Side-chain changes in a minibinder directed at RsmD

The starting design is a helical minibinder of 92 residues that lays its first and third helices against surface loops of RsmD, a 16S rRNA (guanine(966)-N(2))-methyltransferase from Bdellovibrionales. All structures and outcomes here are computed predictions, untested by experiment.

Target sequence: MRIISGKYKGRQLVNFKADHIRPTMDRVKETIFNKWMMYVDGAKVLDLFAGTGNLGIEALSRGAIHVTFVENNNKSMNILKENLQLLKINLSEYQIQLKDVMAFARQKSDTNYDLIFIDPPFTEKMAHDVMNAVGKSKLFGTHTRIVIESIKQERIDDTYGDLVCYDRLDYGDKFLSFFAQPE

Starting binder sequence: EELTEEEIEEVLKEFAHAAEGFLERYRRRYEEQHGPAELEDLLAYVSDESMEGFAGAVRILAQGYPPRTRRRLVEFADRLLREHRRAKRRAQ

Here is the predicted structure of the unmutated complex.
């Protein structure tokens, strides 16, 4: 996987062993960052289910000022750390939380994030439960934009508390859903 | 087909709101260091790189509009950069 734009443009990220779904991932990433082109610079970002850091590191490349990476898988976390080191990303620009996303969302927070990425493992069919937890949390405010990727077989509603889906894109076997508070 | 002047003004309003949101992303950090901010303070506080990045995004998005609207958006981006530079000089 490559960084598409910004100060790390063209840099290759370390990933798990070879996988046949690379082109679809790049298309999703391009869509998110094209839609959020005016919102990334200066942003405080939350990357839930961070994986190898693909989304959060792209945000840093495009001018986000800080990313909190939440990931509970040690293997993924080690690759995330390797990618941050490879790019020499300053420790002041990120925080890593080795933690379950649901537990993270339930904890008390004093931070509203500007952008939230949510890319849960599809085998768990967690999209509805994750959005419920986020909707009840203090992770967002009226300025926050949220994106979640889900498979078509799992439930994802148009509202979760004050969060309302304002765009949903169909990628064949997946949805990409965008949420914010109205107004 | 080109937008009416009223439609162009609505587009410019949307971009102006985005610019205000961009500056607001820096308010918390500014106020932690300096106390309450006016908009001009935020305009001066944002780095040259960040302001140039935002203005660049406006220019890229402008390419999706008809010629008169695109020209107005490019002018808006240029004006943001000029106001940023002026605010930085006043803060020195």
């Amino acid at each position: 996987m490559r960084i598409i734009s910004g100060k790390y443009k063209g840099r290759q990220l370390v990933n798990f062993k070879a996988d046949h779904i690379r082109p679809t991932m790049d298309r999703v990433k391009e869509t998110i960052f094209n839609k959020w082109m005016m919102y990334v610079d200066g942003a405080k970002v939350l990357d839930l289910f961070a994986g190898t850091g693909n989304l959060g590191i792209e945000a840093l490349s495009r001018g986000a000022i800080h990313v909190t990476f939440v990931e509970n898988n040690n293997k993924s976390m080690n690759i995330l750390k390797e990618n941050l080191q490879l790019l020499k990303i300053n420790l002041s620009e990120y925080q890593i939380q080795l933690k379950d996303v649901m537990a993270f969302a339930r904890q008390k927070s004093d931070t509203n994030y500007d952008l939230i990425f949510i890319d849960p493992p599809f085998t768990e069919k967690m999209a509805h439960d994750v959005m419920n937890a986020v909707g009840k949390s203090k992770l967002f405010g009226t300025h926050t934009r949220i994106v979640i990727e889900s498979i078509k077989q799992e439930r994802i509603d148009d509202t979760y508390g004050d969060l309302v889906c304002y765009d949903r894109l169909d990628y064949g076997d997946k949805f990409l859903s965008f949420f914010a508070q109205p107004e | 087909e080109e937008l009416t002047e009223e439609e162009i003004e609505e587009v410019l309003k949307e971009f102006a709101h985005a610019a205000e949101g961009f500056l607001e992303r820096y308010r918390r950090r500014y106020e932690e260091q300096h106390g309450p901010a006016e908009l001009e303070d935020l305009l001066a506080y944002v780095s040259d790189e960040s302001m140039e990045g935002f203005a660049g995004a406006v220019r890229i998005l402008a390419q999706g509009y008809p010629p008169r609207t695109r020209r107005r958006l490019v002018e808006f981006a240029d004006r943001l950069l000029r106001e940023h530079r002026r605010a930085k000089r006043r803060a020195q």

The binder's Phe15, Ala18, Phe54 and Leu61 gather around target Met38, while its Ala57 and Ile60 rest on target Met37. Nearby, target Asp41 lies against binder Phe22 and forms hydrogen bonds with binder Tyr26 and Ser50, and binder Arg25 bonds to the backbone of the same loop. Each mutant is made from, and compared with, the best design so far, called the parent sequence.

The first mutant, p.Ser50Asp with p.Ile60Ala, is predicted to bind far less tightly than the parent sequence. No reliable pose emerges, so any explanation rests on the old contacts. Aspartate would put a negative charge beside target Asp41, and alanine would offer less surface to target Met37. Either could be responsible.

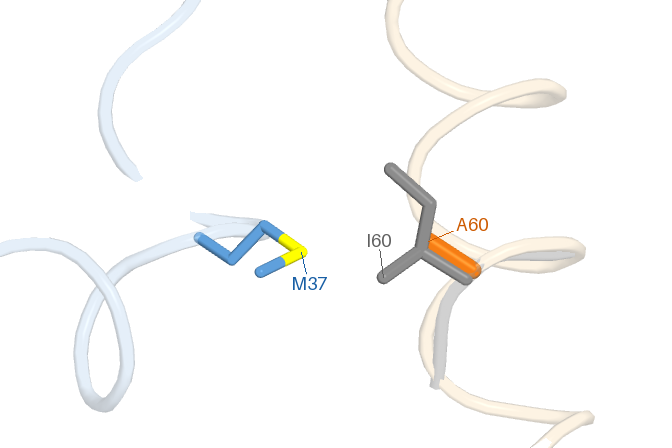
The p.Ile60Ala mutation near target Met37, overlaid on the parent's pose, with the old side chain gray, the new one orange and target residues blue. These views use one predicted model apiece and draw its polar contacts as dashes; the text goes by what most predictions agree on, which may be fewer bonds.

If p.Ala57Tyr and p.Leu61Tyr are made together, predicted binding drops sharply. The original side chains meet target Met37 and Met38 respectively, and the mutant cannot be placed with confidence. There may be too little room here for the added aromatic rings.

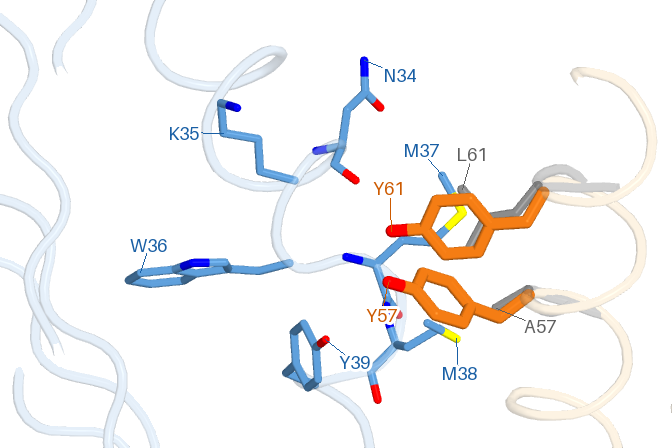
The p.Ala57Tyr and p.Leu61Tyr mutations, overlaid on the parent's pose beside target residues Asn34 to Tyr39.

Next comes p.Phe22Asn with p.Arg25Ser, and the result is a far looser binder in the prediction. Binder Arg25 had bonded to the backbone of target Met38 and Asp41 while lying along Tyr39, Gly42, Ala43 and Asp114. Serine is probably too short for this, although the new pose is uncertain and the loss of the binder's Phe22 ring may also matter.

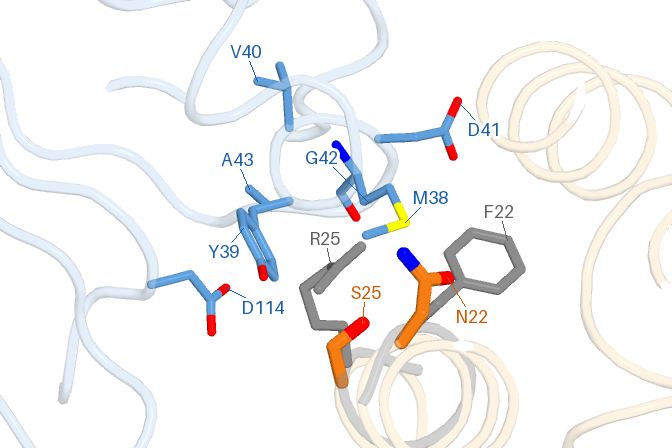
The p.Phe22Asn and p.Arg25Ser mutations, overlaid on the parent's pose with target Met38 to Ala43 and Asp114.

The sequence containing p.Ser50Arg alone is computed to bind much more loosely. Arginine might seem a natural partner for target Asp41, yet no dependable complex forms. Since the aspartate mutant also fared poorly, this position probably suits a small, neutral hydrogen-bonding group.

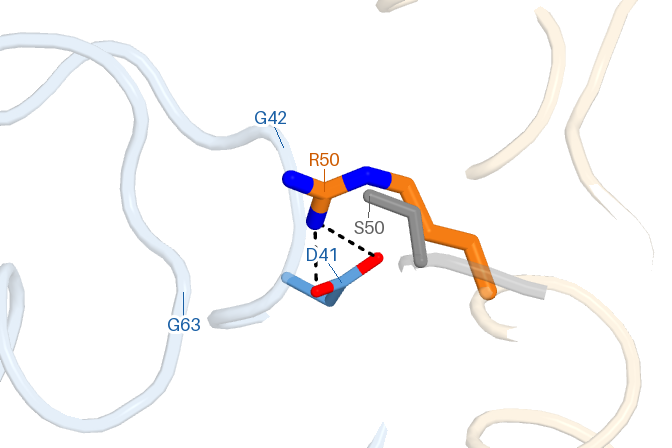
The p.Ser50Arg mutation with target Asp41, Gly42 and Gly63.

Were the binder to take on p.Phe15Asp and p.Arg28Asp, the expected result would be a large loss of binding. Binder Arg28 sits near the like charge of target Lys44, so reversing it looks attractive. However, the other mutation puts a carboxylate where a ring had met the nonpolar side chain of target Met38. That cost may dominate, but the pose is unresolved and the effects cannot be separated.

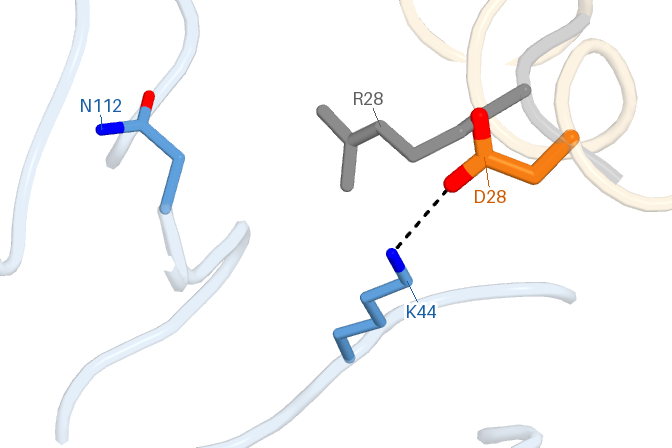
The p.Arg28Asp mutation with target Lys44 and Asn112.

Set against the parent sequence, the mutant with p.Phe22Lys and p.Ile60Tyr is judged worse in predicted binding. A flexible cation replaces the ring beside target Asp41, and a bulkier side chain replaces the isoleucine on target Met37. Without a trustworthy pose, neither can be singled out.

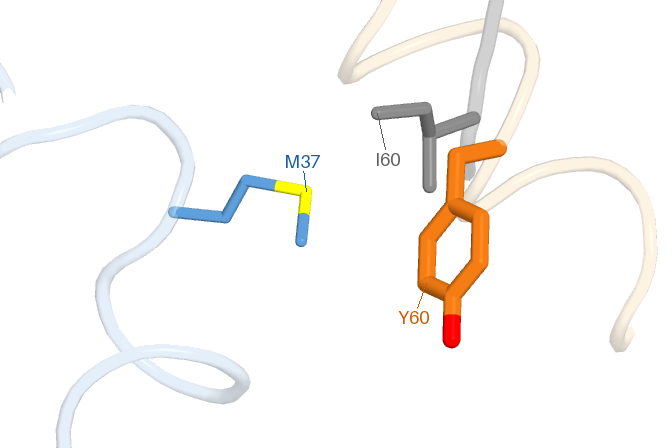
The p.Ile60Tyr mutation with target Met37.

The single mutant p.Phe22Arg is predicted to bind far less tightly. Again, a positive charge offered to target Asp41 yields no settled arrangement. Asparagine, lysine and arginine at this position have all accompanied losses, which suggests that the hydrophobic ring matters, perhaps for the binder's own packing.

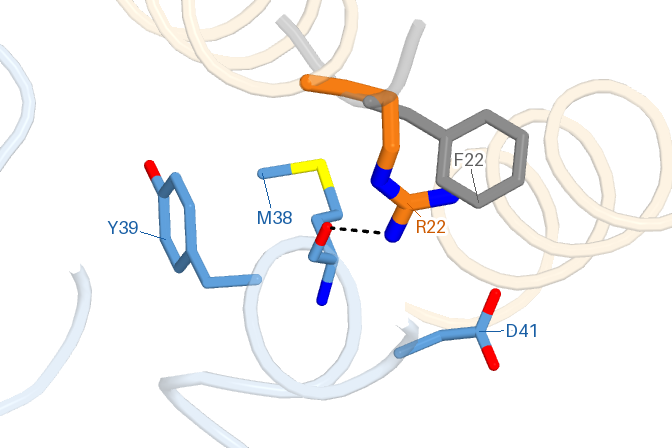
The p.Phe22Arg mutation with target Met38, Tyr39 and Asp41.

If p.Leu42Val is made, predicted binding rises greatly. This position lies in the binder's second helix, where neither leucine nor valine keeps contact with the target. Elsewhere, binder Ala18 now reaches target Tyr39, and binder Arg28 forms a salt bridge with target Asp114. The smaller side chain may let the helices settle differently, an indirect effect that the contacts do not establish. This mutant becomes the parent sequence.

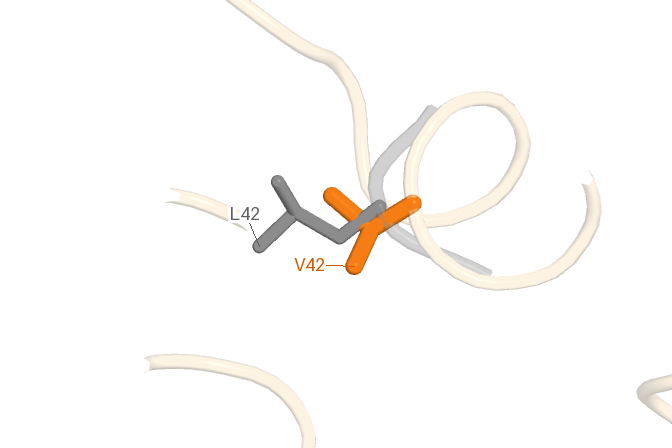
The p.Leu42Val mutation, with no target residue near enough to draw.

The next pair is p.Phe15Leu and p.Ala18Ser, and the modelled binder is far looser. Leucine still lies against target Met38, but serine only grazes target Met38 and Tyr39, where alanine had fitted closely. A hydroxyl probably suits this nonpolar spot poorly, though the smaller side chain at binder position 15 may share the blame.

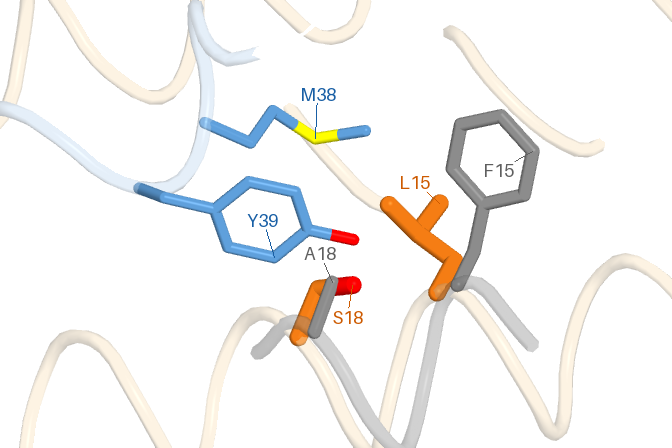
The p.Phe15Leu and p.Ala18Ser mutations with target Met38 and Tyr39.

The sequence containing p.Ser50Asp and p.Ala57Gln is predicted to bind much more loosely. Its placement is uncertain, but aspartate would again confront target Asp41, and glutamine would bring a longer, polar side chain to target Met37.

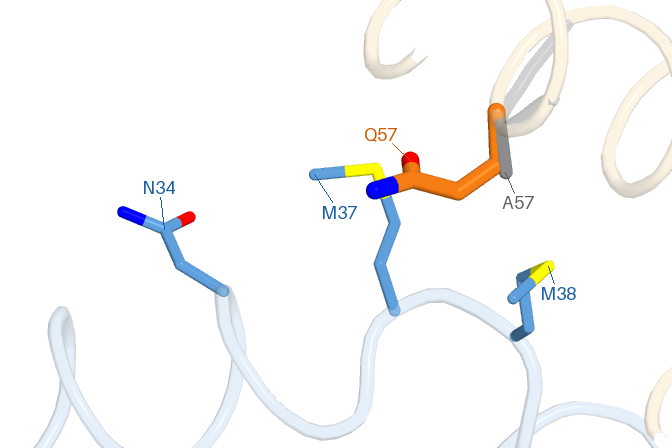
The p.Ala57Gln mutation, overlaid on the parent's pose with target Asn34, Met37 and Met38.

Were the binder to take on p.Leu61Val, predicted binding would be about unchanged. The shorter valine nearly loses touch with target Met38. Meanwhile, binder His17 gains hydrogen bonds to target His143 and the backbone of Thr142, and leans against His143. These shifts may offset each other. The parent sequence keeps Leu61.

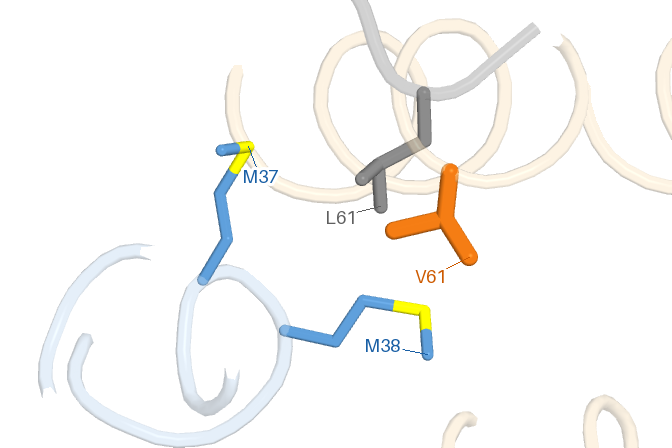
The p.Leu61Val mutation with target Met37 and Met38.

Compared with the parent sequence, the mutant carrying p.His17Phe and p.Glu32Arg is judged better in computed binding. Where histidine only brushed target Glu183, phenylalanine lies against both His143 and Glu183. Binder Glu32 had formed a salt bridge with target Lys44, whereas Arg32 finds no lasting partner on the target, and binder Phe22 loses its contact with target Asp41. The new ring plausibly outweighs these losses, although this pair alone cannot show it. Both mutations are carried forward.

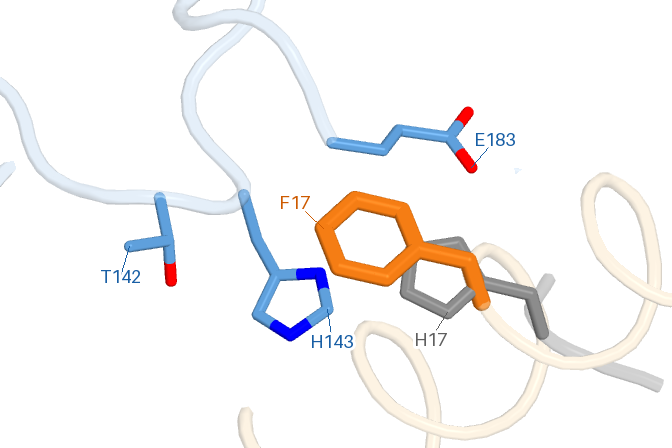
The p.His17Phe mutation with target Thr142, His143 and Glu183.

The p.Phe17Ser mutant is predicted to bind less tightly than this new parent sequence. Serine makes no steady contact with the target. Binder Phe22 returns to target Asp41 and binder Tyr26 bonds to the backbone of target Gly42, apparently without making up the difference. Because binder Arg32 is retained, this comparison isolates a contribution from the phenylalanine.

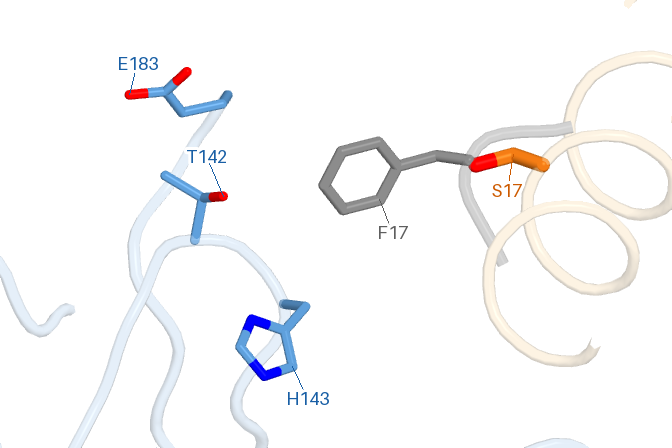
The p.Phe17Ser mutation with target Thr142, His143 and Glu183.

If p.Arg25Leu is made, predicted binding falls steeply. In the parent sequence, this arginine forms hydrogen bonds with the backbone of target Met38, Tyr39 and Asp41. A leucine side chain cannot donate such bonds, and the mutant has no convincing pose. Together with the earlier serine mutant, this suggests that both the reach and the guanidinium group of arginine matter.

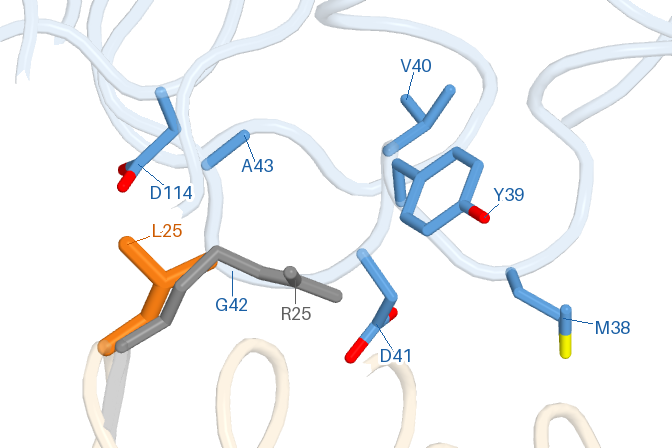
The p.Arg25Leu mutation, overlaid on the parent's pose with target Met38 to Ala43 and Asp114.

With p.Phe17Arg under evaluation, the result is a looser binder by prediction. Arginine forms a salt bridge with target Glu183 but gives up the ring's packing against that residue and His143. A surface ion pair competes with water, and here it seems to be worth less than the aromatic contact.

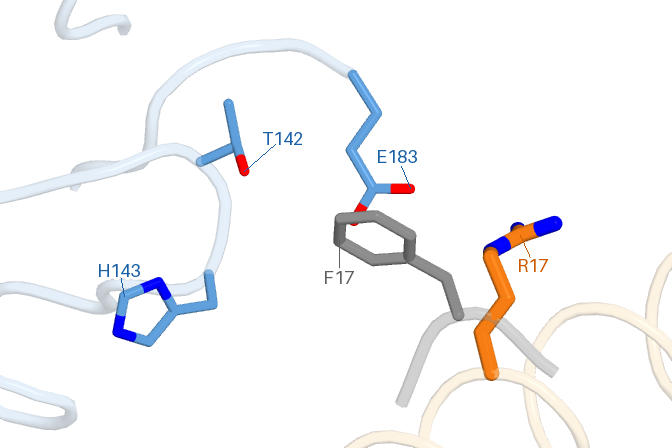
The p.Phe17Arg mutation with target Thr142, His143 and Glu183.

The sequence containing p.Phe54Gly is expected to bind far more loosely. Glycine removes a ring that rested on target Met38, and no clear binding mode remains. It may also destabilize the third helix, so the loss could involve the fold as well as the interface.

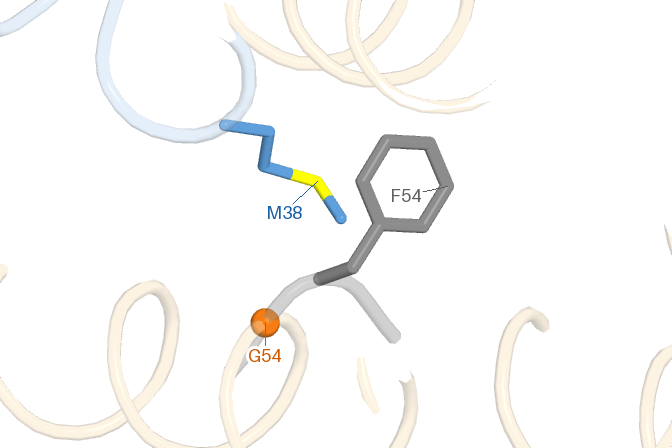
The p.Phe54Gly mutation with target Met38.

The best design overall carries p.His17Phe, p.Glu32Arg and p.Leu42Val. It is predicted to bind far better than the starting design, and its interface is modelled with confidence.

Final binder sequence: EELTEEEIEEVLKEFAFAAEGFLERYRRRYERQHGPAELEDVLAYVSDESMEGFAGAVRILAQGYPPRTRRRLVEFADRLLREHRRAKRRAQ

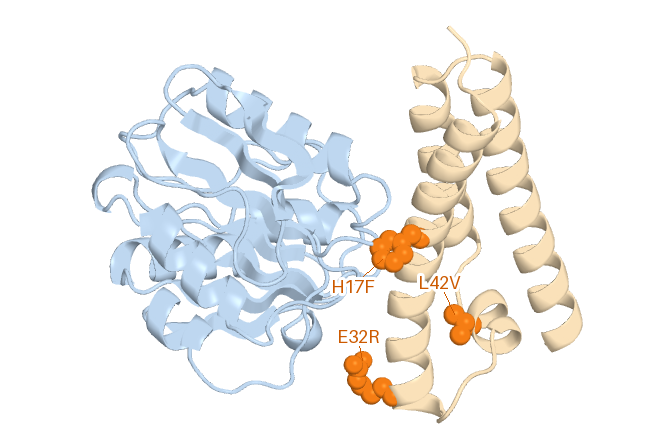
The whole final complex, with the target pale blue, the binder pale orange and the side chains that differ from the start as orange spheres.

The predictions favor a binder that covers target Met37 and Met38 with nonpolar side chains: phenylalanine at binder positions 15 and 54, alanine at 18 and 57, and aliphatic residues at 60 and 61, with valine tolerated at 61. Several of these preferences rest on paired mutations. Along the adjoining loop, they favor binder Arg25 reaching the target backbone, with the neutral hydroxyls of Tyr26 and Ser50 meeting target Asp41.

Around this center, they favor binder Phe17 against target His143 and Glu183, a retained ring at binder position 22, and valine at binder position 42, which comes with a salt bridge from binder Arg28 to target Asp114. They disfavor polar or oversized replacements facing the methionines, the loss of binder Arg25 or Phe54, and charged side chains at binder positions 17, 22 and 50, even when the target offers an opposite charge nearby.